Interviewer: The target is a DUF721 domain-containing protein from Flavobacteriales, and the binder is a nanobody. What chemical problem does this site pose?

Designer: It's a mixed surface. Most of it is helix, with greasy side chains lying among acids, histidines and an arginine. A binder has to cover the oily parts without burying a charge unpaired, and still offer polar partners where the target wants them. Nothing here has been tested at the bench: the structures and the effects on binding all come from a model.

Interviewer: Here are the sequences, each numbered straight along its chain, with no special antibody numbering.

Target: MRSQEKSIGEILKLMTREYGMELKLLQAQAIDAWYSEVPPVFKEHISEVFMLERKLIVRLDDDVLRHELHYHRSTLVERINGHLDRPLVQEIILK

Starting nanobody: QVQLVEYGGGSVQAGGYLRLSCVASGSTSSIVSTGWYRQAPGKERELVASIITGLDPAYADSVKGRFTISRDNAKNTVYLQMNSLKPEDTAVYYCAAFAGGRRSGSYWGQGTQVTVSS

Predicted starting complex, target first:
Amino acid sequence: MRSQEKSIGEILKLMTREYGMELKLLQAQAIDAWYSEVPPVFKEHISEVFMLERKLIVRLDDDVLRHELHYHRSTLVERINGHLDRPLVQEIILK
Amino acid sequence: QVQLVEYGGGSVQAGGYLRLSCVASGSTSSIVSTGWYRQAPGKERELVASIITGLDPAYADSVKGRFTISRDNAKNTVYLQMNSLKPEDTAVYYCAAFAGGRRSGSYWGQGTQVTVSS
């Protein structure tokens, strides 16, 4: 299909889709980086890991694990972002 | 399972120092994090220092620069060196560890009393 001209609305839709795909890629990479930076055994105690915009959400089933990870959040943000082409993660929320 | 026992509590004057030991036994190779907690009378238990495998130690703001957590894997022991002690450091100190394996989860010691008098 060949278009002779694209409207301003069509161009904005294409740019929005490209931003959305780039964001989803970086979010997936941040989740991978999270698992590479924490001990592997933590995986069996994590019920959810997902990104909400620039927040990494981690749900844990152990109070000691949650409490101790809380004090390591700043270090983990720095290390996770170090795995990415550009920093994405602003904060880690432990639930 | 994992059993933890704290040693090294006692009474000291302000400005003094103590070294606490958390000795682990049982399935100790499965331990991936150890933290020191404290609870003063009438207050909630709070984390003081933490080691997670692969990460640098982390500390509560109230103890940064005064306390140092360290680990000796050969002795299955985690230490808390407490310097420049203040009366507000008075509390029962507990160690807790998170261990993997078949019954993965957290384990607690029974606590050791630290009293700092002016």
């Amino acid at each position: 299909m060949r278009s002779q001209e694209k409207s301003i609305g069509e161009i904005l839709k294409l740019m929005t889709r490209e931003y959305g795909m780039e964001l989803k890629l970086l979010q997936a990479q941040a989740i991978d980086a999270w698992y590479s930076e924490v001990p592997p055994v933590f995986k069996e105690h994590i019920s959810e890991v997902f990104m909400l915009e620039r927040k990494l959400i981690v749900r844990l089933d152990d109070d000691v694990l949650r409490h101790e990870l809380h004090y390591h959040r700043s270090t983990l943000v720095e290390r996770i972002n170090g795995h990415l082409d550009r920093p994405l993660v602003q904060e880690i929320i432990l639930k | 399972q994992v059993q933890l026992v704290e040693y090294g509590g006692g009474s000291v004057q302000a400005g003094g120092y103590l070294r606490l030991s958390c000795v682990a036994s049982g399935s100790t190779s499965s331990i991936v994090s150890t933290g020191w907690y404290r609870q003063a009378p009438g207050k909630e238990r709070e984390l003081v220092a933490s080691i997670i495998t692969g990460l640098d130690p982390a500390y509560a703001d109230s103890v940064k620069g005064r306390f140092t957590i360290s680990r000796d894997n050969a002795k299955n022991t985690v230490y808390l060196q407490m310097n420049s002690l203040k009366p507000e450091d008075t509390a029962v100190y507990y160690c807790a560890a998170f261990a993997g394996g078949r019954r993965s989860g957290s384990y607690w010691g029974q606590g050791t009393q630290v009293t700092v008098s002016s």

Interviewer: Begin with F98T + S104T, both in CDR3. The binder's Phe98 packs against the target's Phe42, His45, Asp62 and Leu65, while Ser104 hydrogen-bonds to His45 and packs on it. If this variant were made, would it lose grip on the target?

Designer: Yes, its grip is predicted to loosen by a wide margin, so the start remains the running best. The model can't settle on a confident pose, which leaves no new contacts to read. Thr98 offers much less greasy surface than Phe98, a likely factor, but the paired mutations can't be separated.

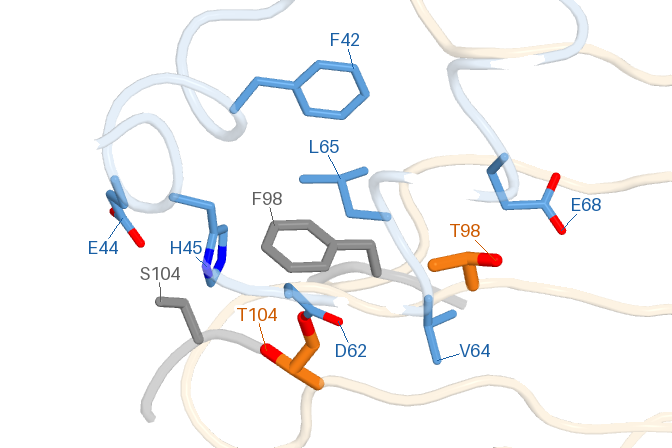
F98T + S104T beside the target's Phe42, His45, Asp62 and Leu65, with the old side chains in gray, the new ones in orange and the target's residues in blue. The close-ups each come from a single predicted structure, whose polar contacts are dashed; the discussion ignores those that don't recur across predictions.

Interviewer: Next is S33R, in CDR1. Ser33 hydrogen-bonds to the target's Glu68. Does S33R strengthen the binding of the binder to the target?

Designer: No, binding is predicted to get much weaker, and the running best doesn't change. Again the binding pose is lost. Arginine's charge is opposite to that of Glu68, so attraction alone evidently isn't enough. My inference is that the side chain is too bulky for a place where serine sits.

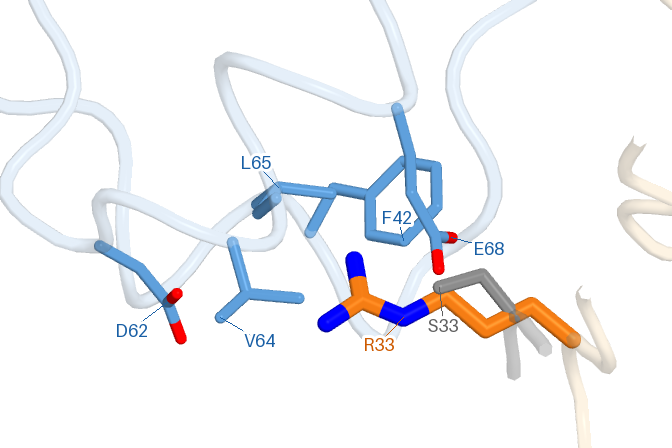
S33R near the target's Glu68 and Phe42.

Interviewer: Then V32P, its neighbor in CDR1. Val32 packs on the target's Pro39, Val41 and Phe42. Would V32P be considered an affinity-maturing change?

Designer: Yes, the model expects it to mature affinity, and V32P becomes the running best. Pro32 packs on the same three residues, so the contacts alone don't explain the gain. Proline is greasy like valine but more rigid, and a steadier loop is a plausible reason.

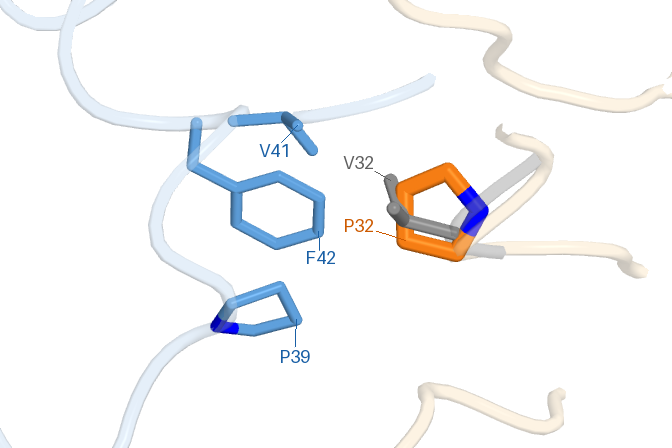
V32P against the target's Pro39, Val41 and Phe42.

Interviewer: With Pro32 in place, take F98L. Phe98 still covers the target's Phe42, His45, Asp62 and Leu65. What happens to binding if we go with F98L?

Designer: It improves, by prediction, and F98L joins the running best. Leu98 keeps Phe42, His45 and Leu65 but gives up Asp62. Elsewhere, the binder's Leu47 now packs on His67, while Ile52 stops packing on Glu68 and Ser104 on His45. Perhaps a smaller, flexible greasy side chain suits the oily part better than an aromatic ring that also rests on an acid.

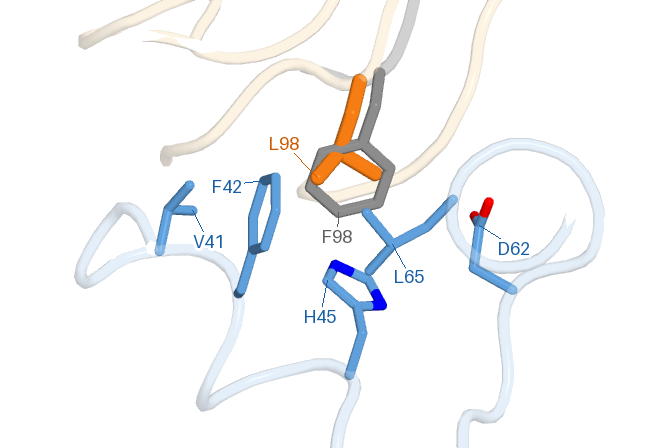
F98L among the target's Phe42, His45, Asp62 and Leu65.

Interviewer: Now I52L + L98N. Ile52, in CDR2, packs on the target's Pro39, Phe42, Leu69 and His72. Leu98 covers Phe42, His45 and Leu65. If this variant were made, would it lose grip on the target?

Designer: Yes, the predicted grip loosens badly, and the running best stands. No dependable pose comes back. Asn98 puts a polar group against greasy neighbors, which probably hurts, though I52L may share the blame.

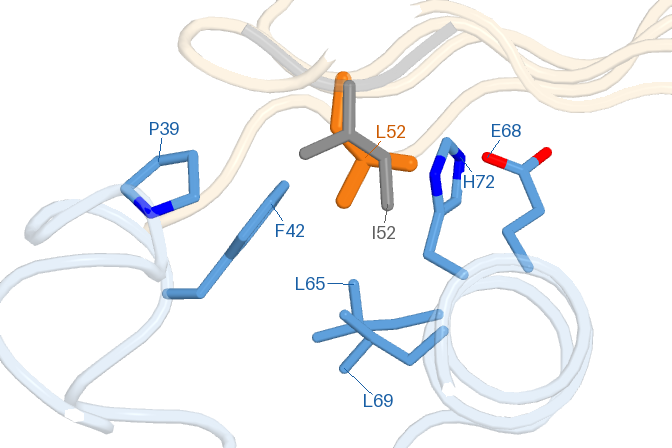
I52L facing the target's Pro39, Phe42, Leu69 and His72.

Interviewer: Consider S50N + A96I. Ser50, in CDR2, hydrogen-bonds to the target's Glu68 and His72 and packs on Glu68. Ala96, in CDR3, only grazes Val64 and Glu68. Does S50N + A96I strengthen the binding of the binder to the target?

Designer: No, binding is predicted to be far weaker, and the running best is kept. Oddly, Asn50 and Ile96 hold the same contacts as the residues they replace, and Leu98 even adds packing on Val64. The losses are nearby: Ser33 leaves Phe42, Gly35's backbone hydrogen bond to Glu68 goes, and Leu47 leaves His67. Perhaps the two larger side chains push their surroundings out of place.

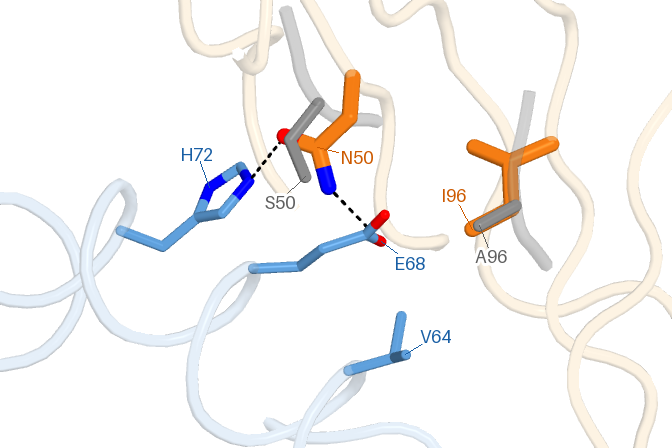
S50N + A96I near the target's Val64, Glu68 and His72.

Interviewer: Position 50 again, this time S50K alone. Ser50 has the same bonds to the target's Glu68 and His72. Would S50K be considered an affinity-maturing change?

Designer: No, it's expected to erode affinity severely, so the running best holds. The model finds no pose it trusts. Lysine could attract Glu68, yet that doesn't rescue it. As with S33R, the likelier problem is a long side chain where a small one fits.

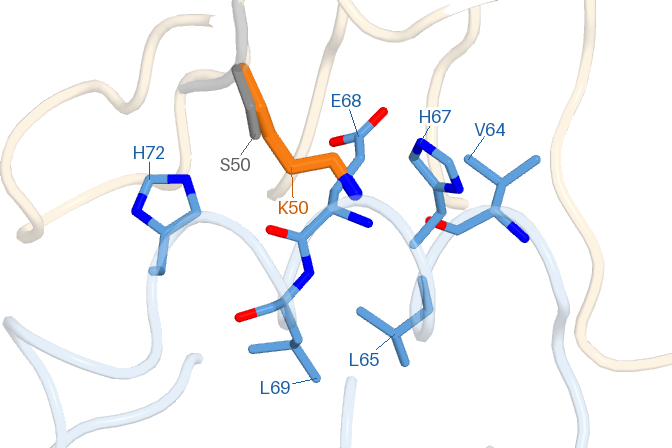
S50K laid onto the earlier design's pose, near the target's Glu68 and His72.

Interviewer: Back to CDR1 with P32R. Pro32 packs on the target's Pro39, Val41 and Phe42. What happens to binding if we go with P32R?

Designer: Binding gets much weaker in the model, and Pro32 stays in the running best. The pose falls apart. Arginine brings a charge to a greasy patch, a poor match and the probable reason.

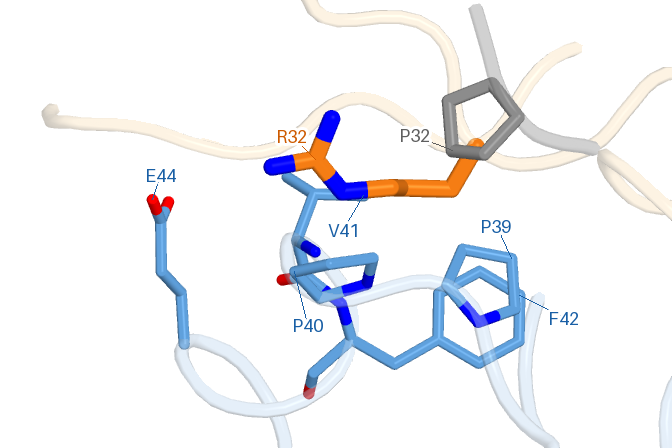
P32R laid onto the earlier design's pose, near the target's Pro39, Val41 and Phe42.

Interviewer: D56F is in CDR2. Asp56 reaches the target's His72 with a hydrogen bond from its backbone. If D56F were made, would the binder lose grip on the target?

Designer: Yes, and by a lot, according to the prediction; the running best is unchanged. Phe56 keeps that backbone bond, and the one listed loss is Leu47's packing on His67. That seems too little to account for such a drop, so the contacts leave this one unexplained.

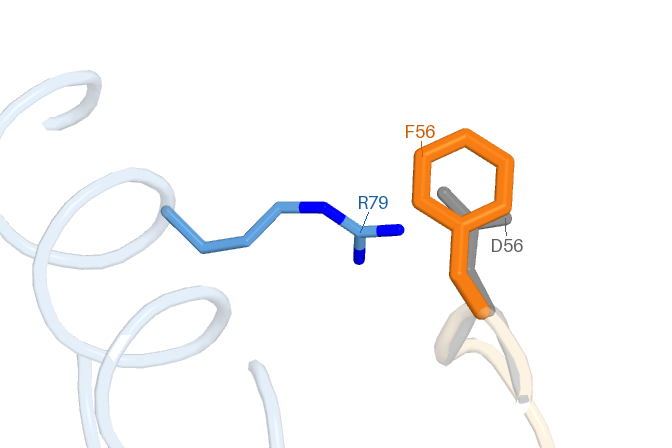
D56F, drawn with the target's Arg79.

Interviewer: Next, S33A + R103G. By now Ser33 packs on the target's Phe42 as well as hydrogen-bonding to Glu68. Arg103, in CDR3, has no steady contact with the target. Does this variant strengthen the binding?

Designer: No, binding is predicted to stay about the same, and the running best is retained. Ala33 keeps Phe42 but loses the bond to Glu68. In return, the backbones of Thr34 and Leu47 hydrogen-bond to Glu68 and Tyr71, and Ala60 packs on Tyr71. Gly103 still touches nothing steadily. The new contacts may offset the lost one.

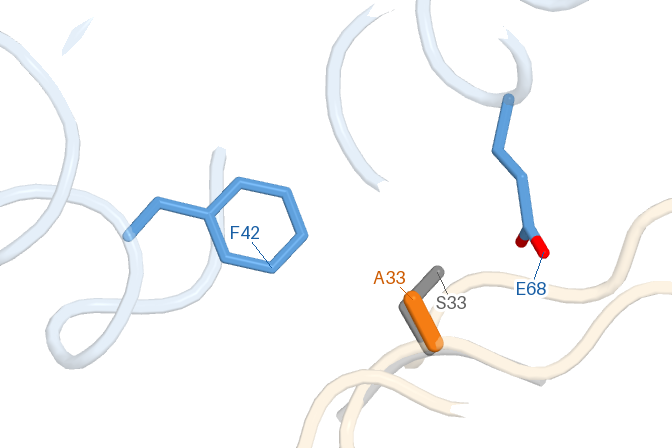
S33A beside the target's Phe42 and Glu68.

Interviewer: What about T53R + A58L, both in CDR2? Thr53 just brushes the target's Pro39, and Ala58 packs on Tyr71 and His72. Would this be considered an affinity-maturing change?

Designer: No, the model has it eroding affinity heavily, and the running best survives. It gives no reliable pose. Both new side chains are much larger, so crowding is a fair guess, but nothing here shows which mutation matters more.

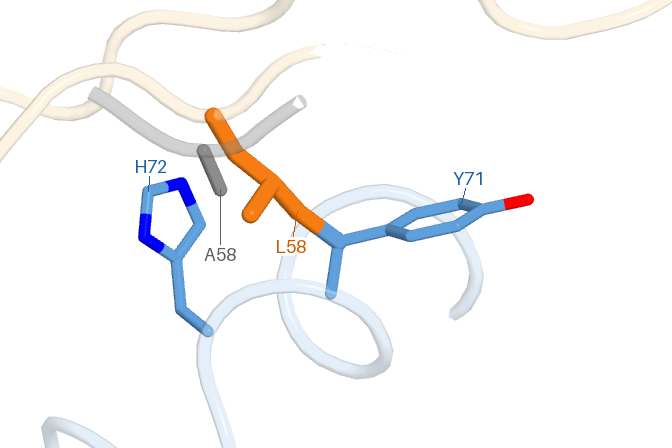
A58L against the target's Tyr71 and His72.

Interviewer: P32V puts valine back at position 32, now alongside Leu98. Pro32 packs on the target's Pro39, Val41 and Phe42. What happens to binding if we go with P32V?

Designer: It becomes far weaker, by prediction, so proline remains in the running best. The pose is no longer confident. Valine is greasy too, so oiliness can't be the whole story; the loss of proline's rigidity fits.

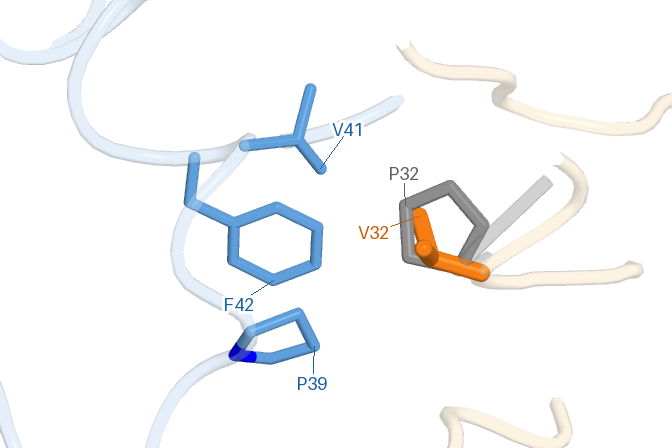
P32V facing the target's Pro39, Val41 and Phe42.

Interviewer: Now T28V + S33A, both in CDR1. Thr28 makes no steady contact with the target. Ser33 packs on Phe42 and hydrogen-bonds to Glu68. If this variant were made, would it lose grip on the target?

Designer: No, its grip is predicted to tighten, and both mutations enter the running best. Val28 still touches nothing steadily, and Ala33 keeps only Phe42. Thr34, Leu47 and Ala60 make the same gains as in S33A + R103G, while Leu47 leaves His67 and Ser106 loses its backbone bond to Asp62. Those contacts don't show why this pair gains when the other was flat, and T28V hasn't been tried alone.

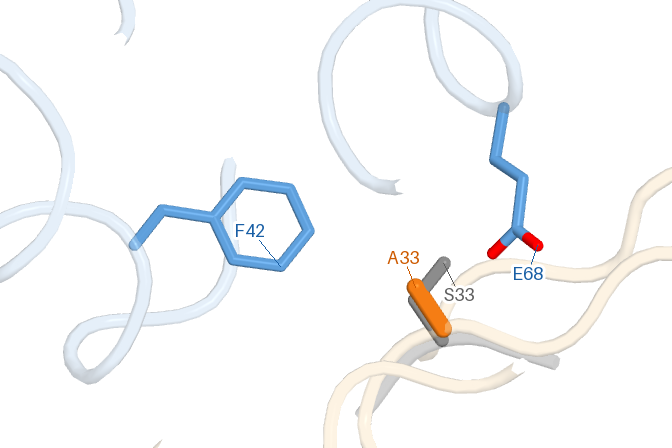
S33A, from the T28V + S33A variant, beside the target's Phe42 and Glu68.

Interviewer: Try P32V once more, in this new background. Pro32's partners are still the target's Pro39, Val41 and Phe42. Does P32V strengthen the binding?

Designer: No, the model predicts weaker binding, though the drop is smaller than before, and the running best keeps Pro32. Val32 holds all three contacts, and Leu47 returns to His67. But Ala33 no longer packs on Phe42, and Thr34 loses its backbone bond to Glu68. That fits a loop less firmly held without proline.

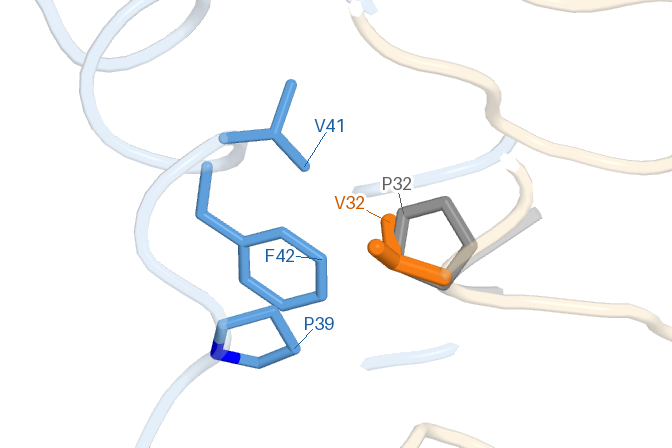
P32V, with Ala33 next to it in the binder, near the target's Pro39, Val41 and Phe42.

Interviewer: Y59R + S104N spans CDR2 and CDR3. Tyr59 barely meets the target's Tyr71, while Ser104 hydrogen-bonds to Glu44 and His45. Would this be considered an affinity-maturing change?

Designer: No, it's predicted to erode affinity, and the running best stays put. Arg59 meets Tyr71 as lightly as tyrosine did. Asn104 loses both hydrogen bonds and only skims His45. Asparagine is polar too, so its larger size may be what upsets the fit, though Y59R could contribute.

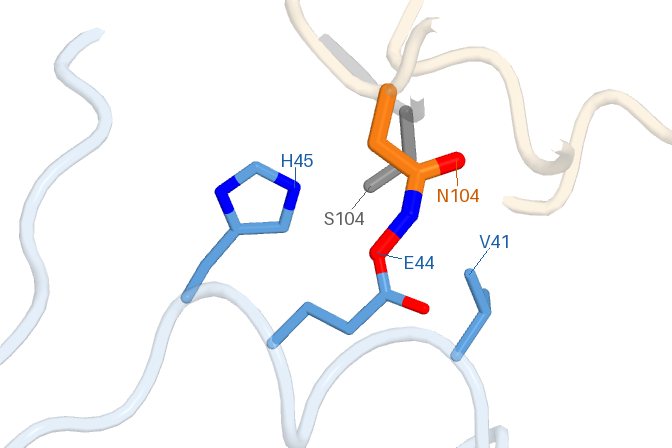
S104N near the target's Glu44 and His45.

Interviewer: S50A + L55R changes two CDR2 positions. Ser50 hydrogen-bonds to Glu68 and His72, and Leu55 packs on the target's His72, Leu76 and Arg79. What happens to binding if we go with it?

Designer: It gets far weaker in the prediction, and the running best is untouched. The pose can't be trusted. Ala50 has no hydroxyl to bond with, and Arg55 would bring a positive charge toward Arg79. Either could do harm, and the pair doesn't say which does.

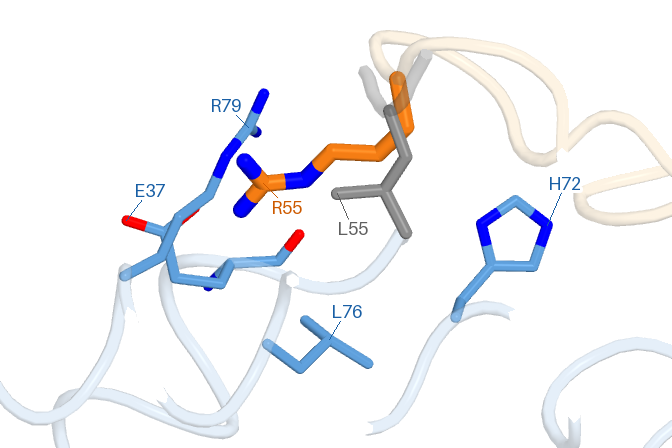
L55R laid onto the earlier design's pose, near the target's His72, Leu76 and Arg79.

Interviewer: A58K + G105D, then. Ala58 packs on the target's Tyr71 and His72; Gly105, in CDR3, lightly touches His45 and Asp62. If this variant were made, would it lose grip on the target?

Designer: Yes, its predicted grip loosens, and the running best remains. Lys58 keeps its packing and adds a hydrogen bond to Thr75, and Ser104's backbone gains bonds to Glu44 and His45. Against that, Asp105 sits close to Asp62, and two negative charges repel. That is the likeliest cost, though the mutations came together.

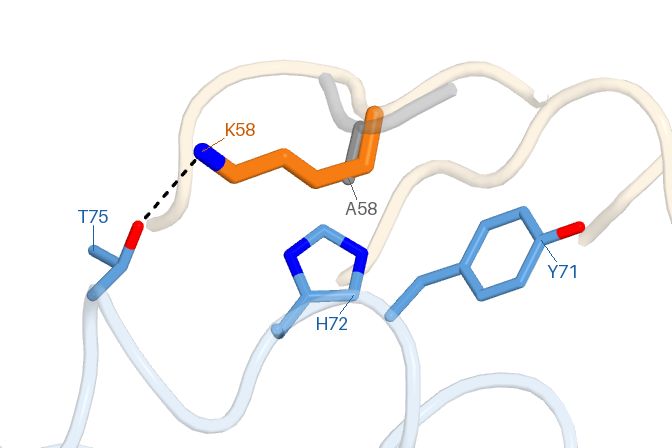
A58K with the target's Tyr71, His72 and Thr75.

Interviewer: And G35N + I52L? Gly35, in CDR1, gives a backbone hydrogen bond to the target's Glu68. Ile52 packs on Pro39, Phe42, Leu69 and His72. Does this variant strengthen the binding?

Designer: No, binding is predicted to be much weaker, and the running best doesn't move. No confident pose emerges. Asn35 adds a side chain where glycine has none, so crowding is plausible. Leucine is as greasy as isoleucine but shaped differently, and its share is unclear.

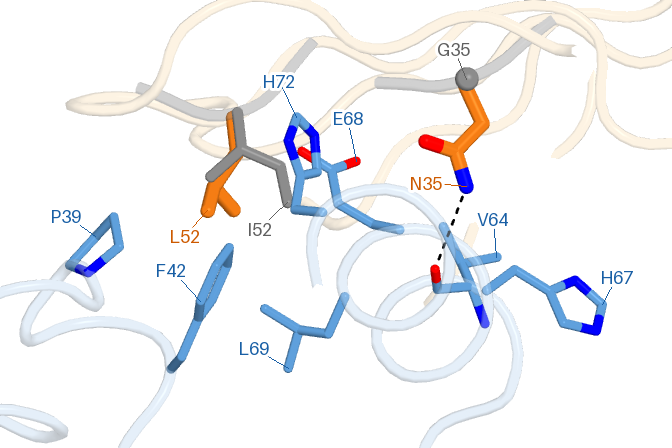
G35N + I52L near the target's Phe42, Glu68, Leu69 and His72.

Interviewer: So which design is best overall?

Designer: The one carrying T28V, V32P, S33A and F98L. It's predicted to bind far better than the start.

Final nanobody: QVQLVEYGGGSVQAGGYLRLSCVASGSVSSIPATGWYRQAPGKERELVASIITGLDPAYADSVKGRFTISRDNAKNTVYLQMNSLKPEDTAVYYCAALAGGRRSGSYWGQGTQVTVSS

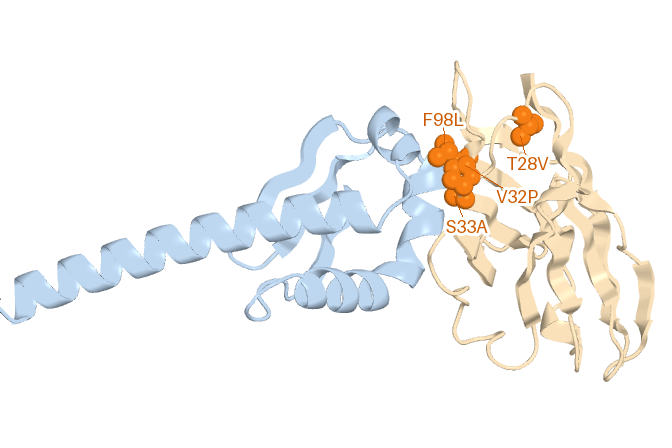
The whole final complex, with the target in pale blue, the binder in pale orange and the side chains that differ from the start as orange spheres.

Interviewer: What does this target want from a binder?

Designer: The predictions favor a greasy core with small, well-placed polar groups around it. At position 32, against Pro39, Val41 and Phe42, proline does better than valine in every comparison, and arginine does badly. At 98, leucine beats phenylalanine; threonine and asparagine appear only in failing pairs. Ile52 spans Pro39, Phe42, Leu69 and His72, and both pairs containing I52L fail, though leucine there is never tested alone.

Interviewer: And the polar side?

Designer: Glu68 is the center of it. Gly35 and Thr34 reach it through their backbones, and Ser50 bonds to both Glu68 and His72. Position 50 favors serine: lysine fails alone, asparagine and alanine fail in pairs. Position 33 accepts alanine but not arginine. Ser104, which serves Glu44 and His45, looks worth keeping, since threonine and asparagine both sit in weaker pairs.

Interviewer: What should a designer avoid?

Designer: Long, charged side chains in tight places, even when the charge looks complementary to Glu68. Keep Ala58 small and Leu55 greasy, and be wary of a positive charge near Arg79 or a negative one near Asp62; those cautions rest on paired mutations. Leave Asp56 alone too, although the contacts don't say why phenylalanine does so poorly there. Tyr37, Leu47, Ala60, Ser106 and Trp108 also line the modelled interface, but none of them has been varied, so what they need is still open.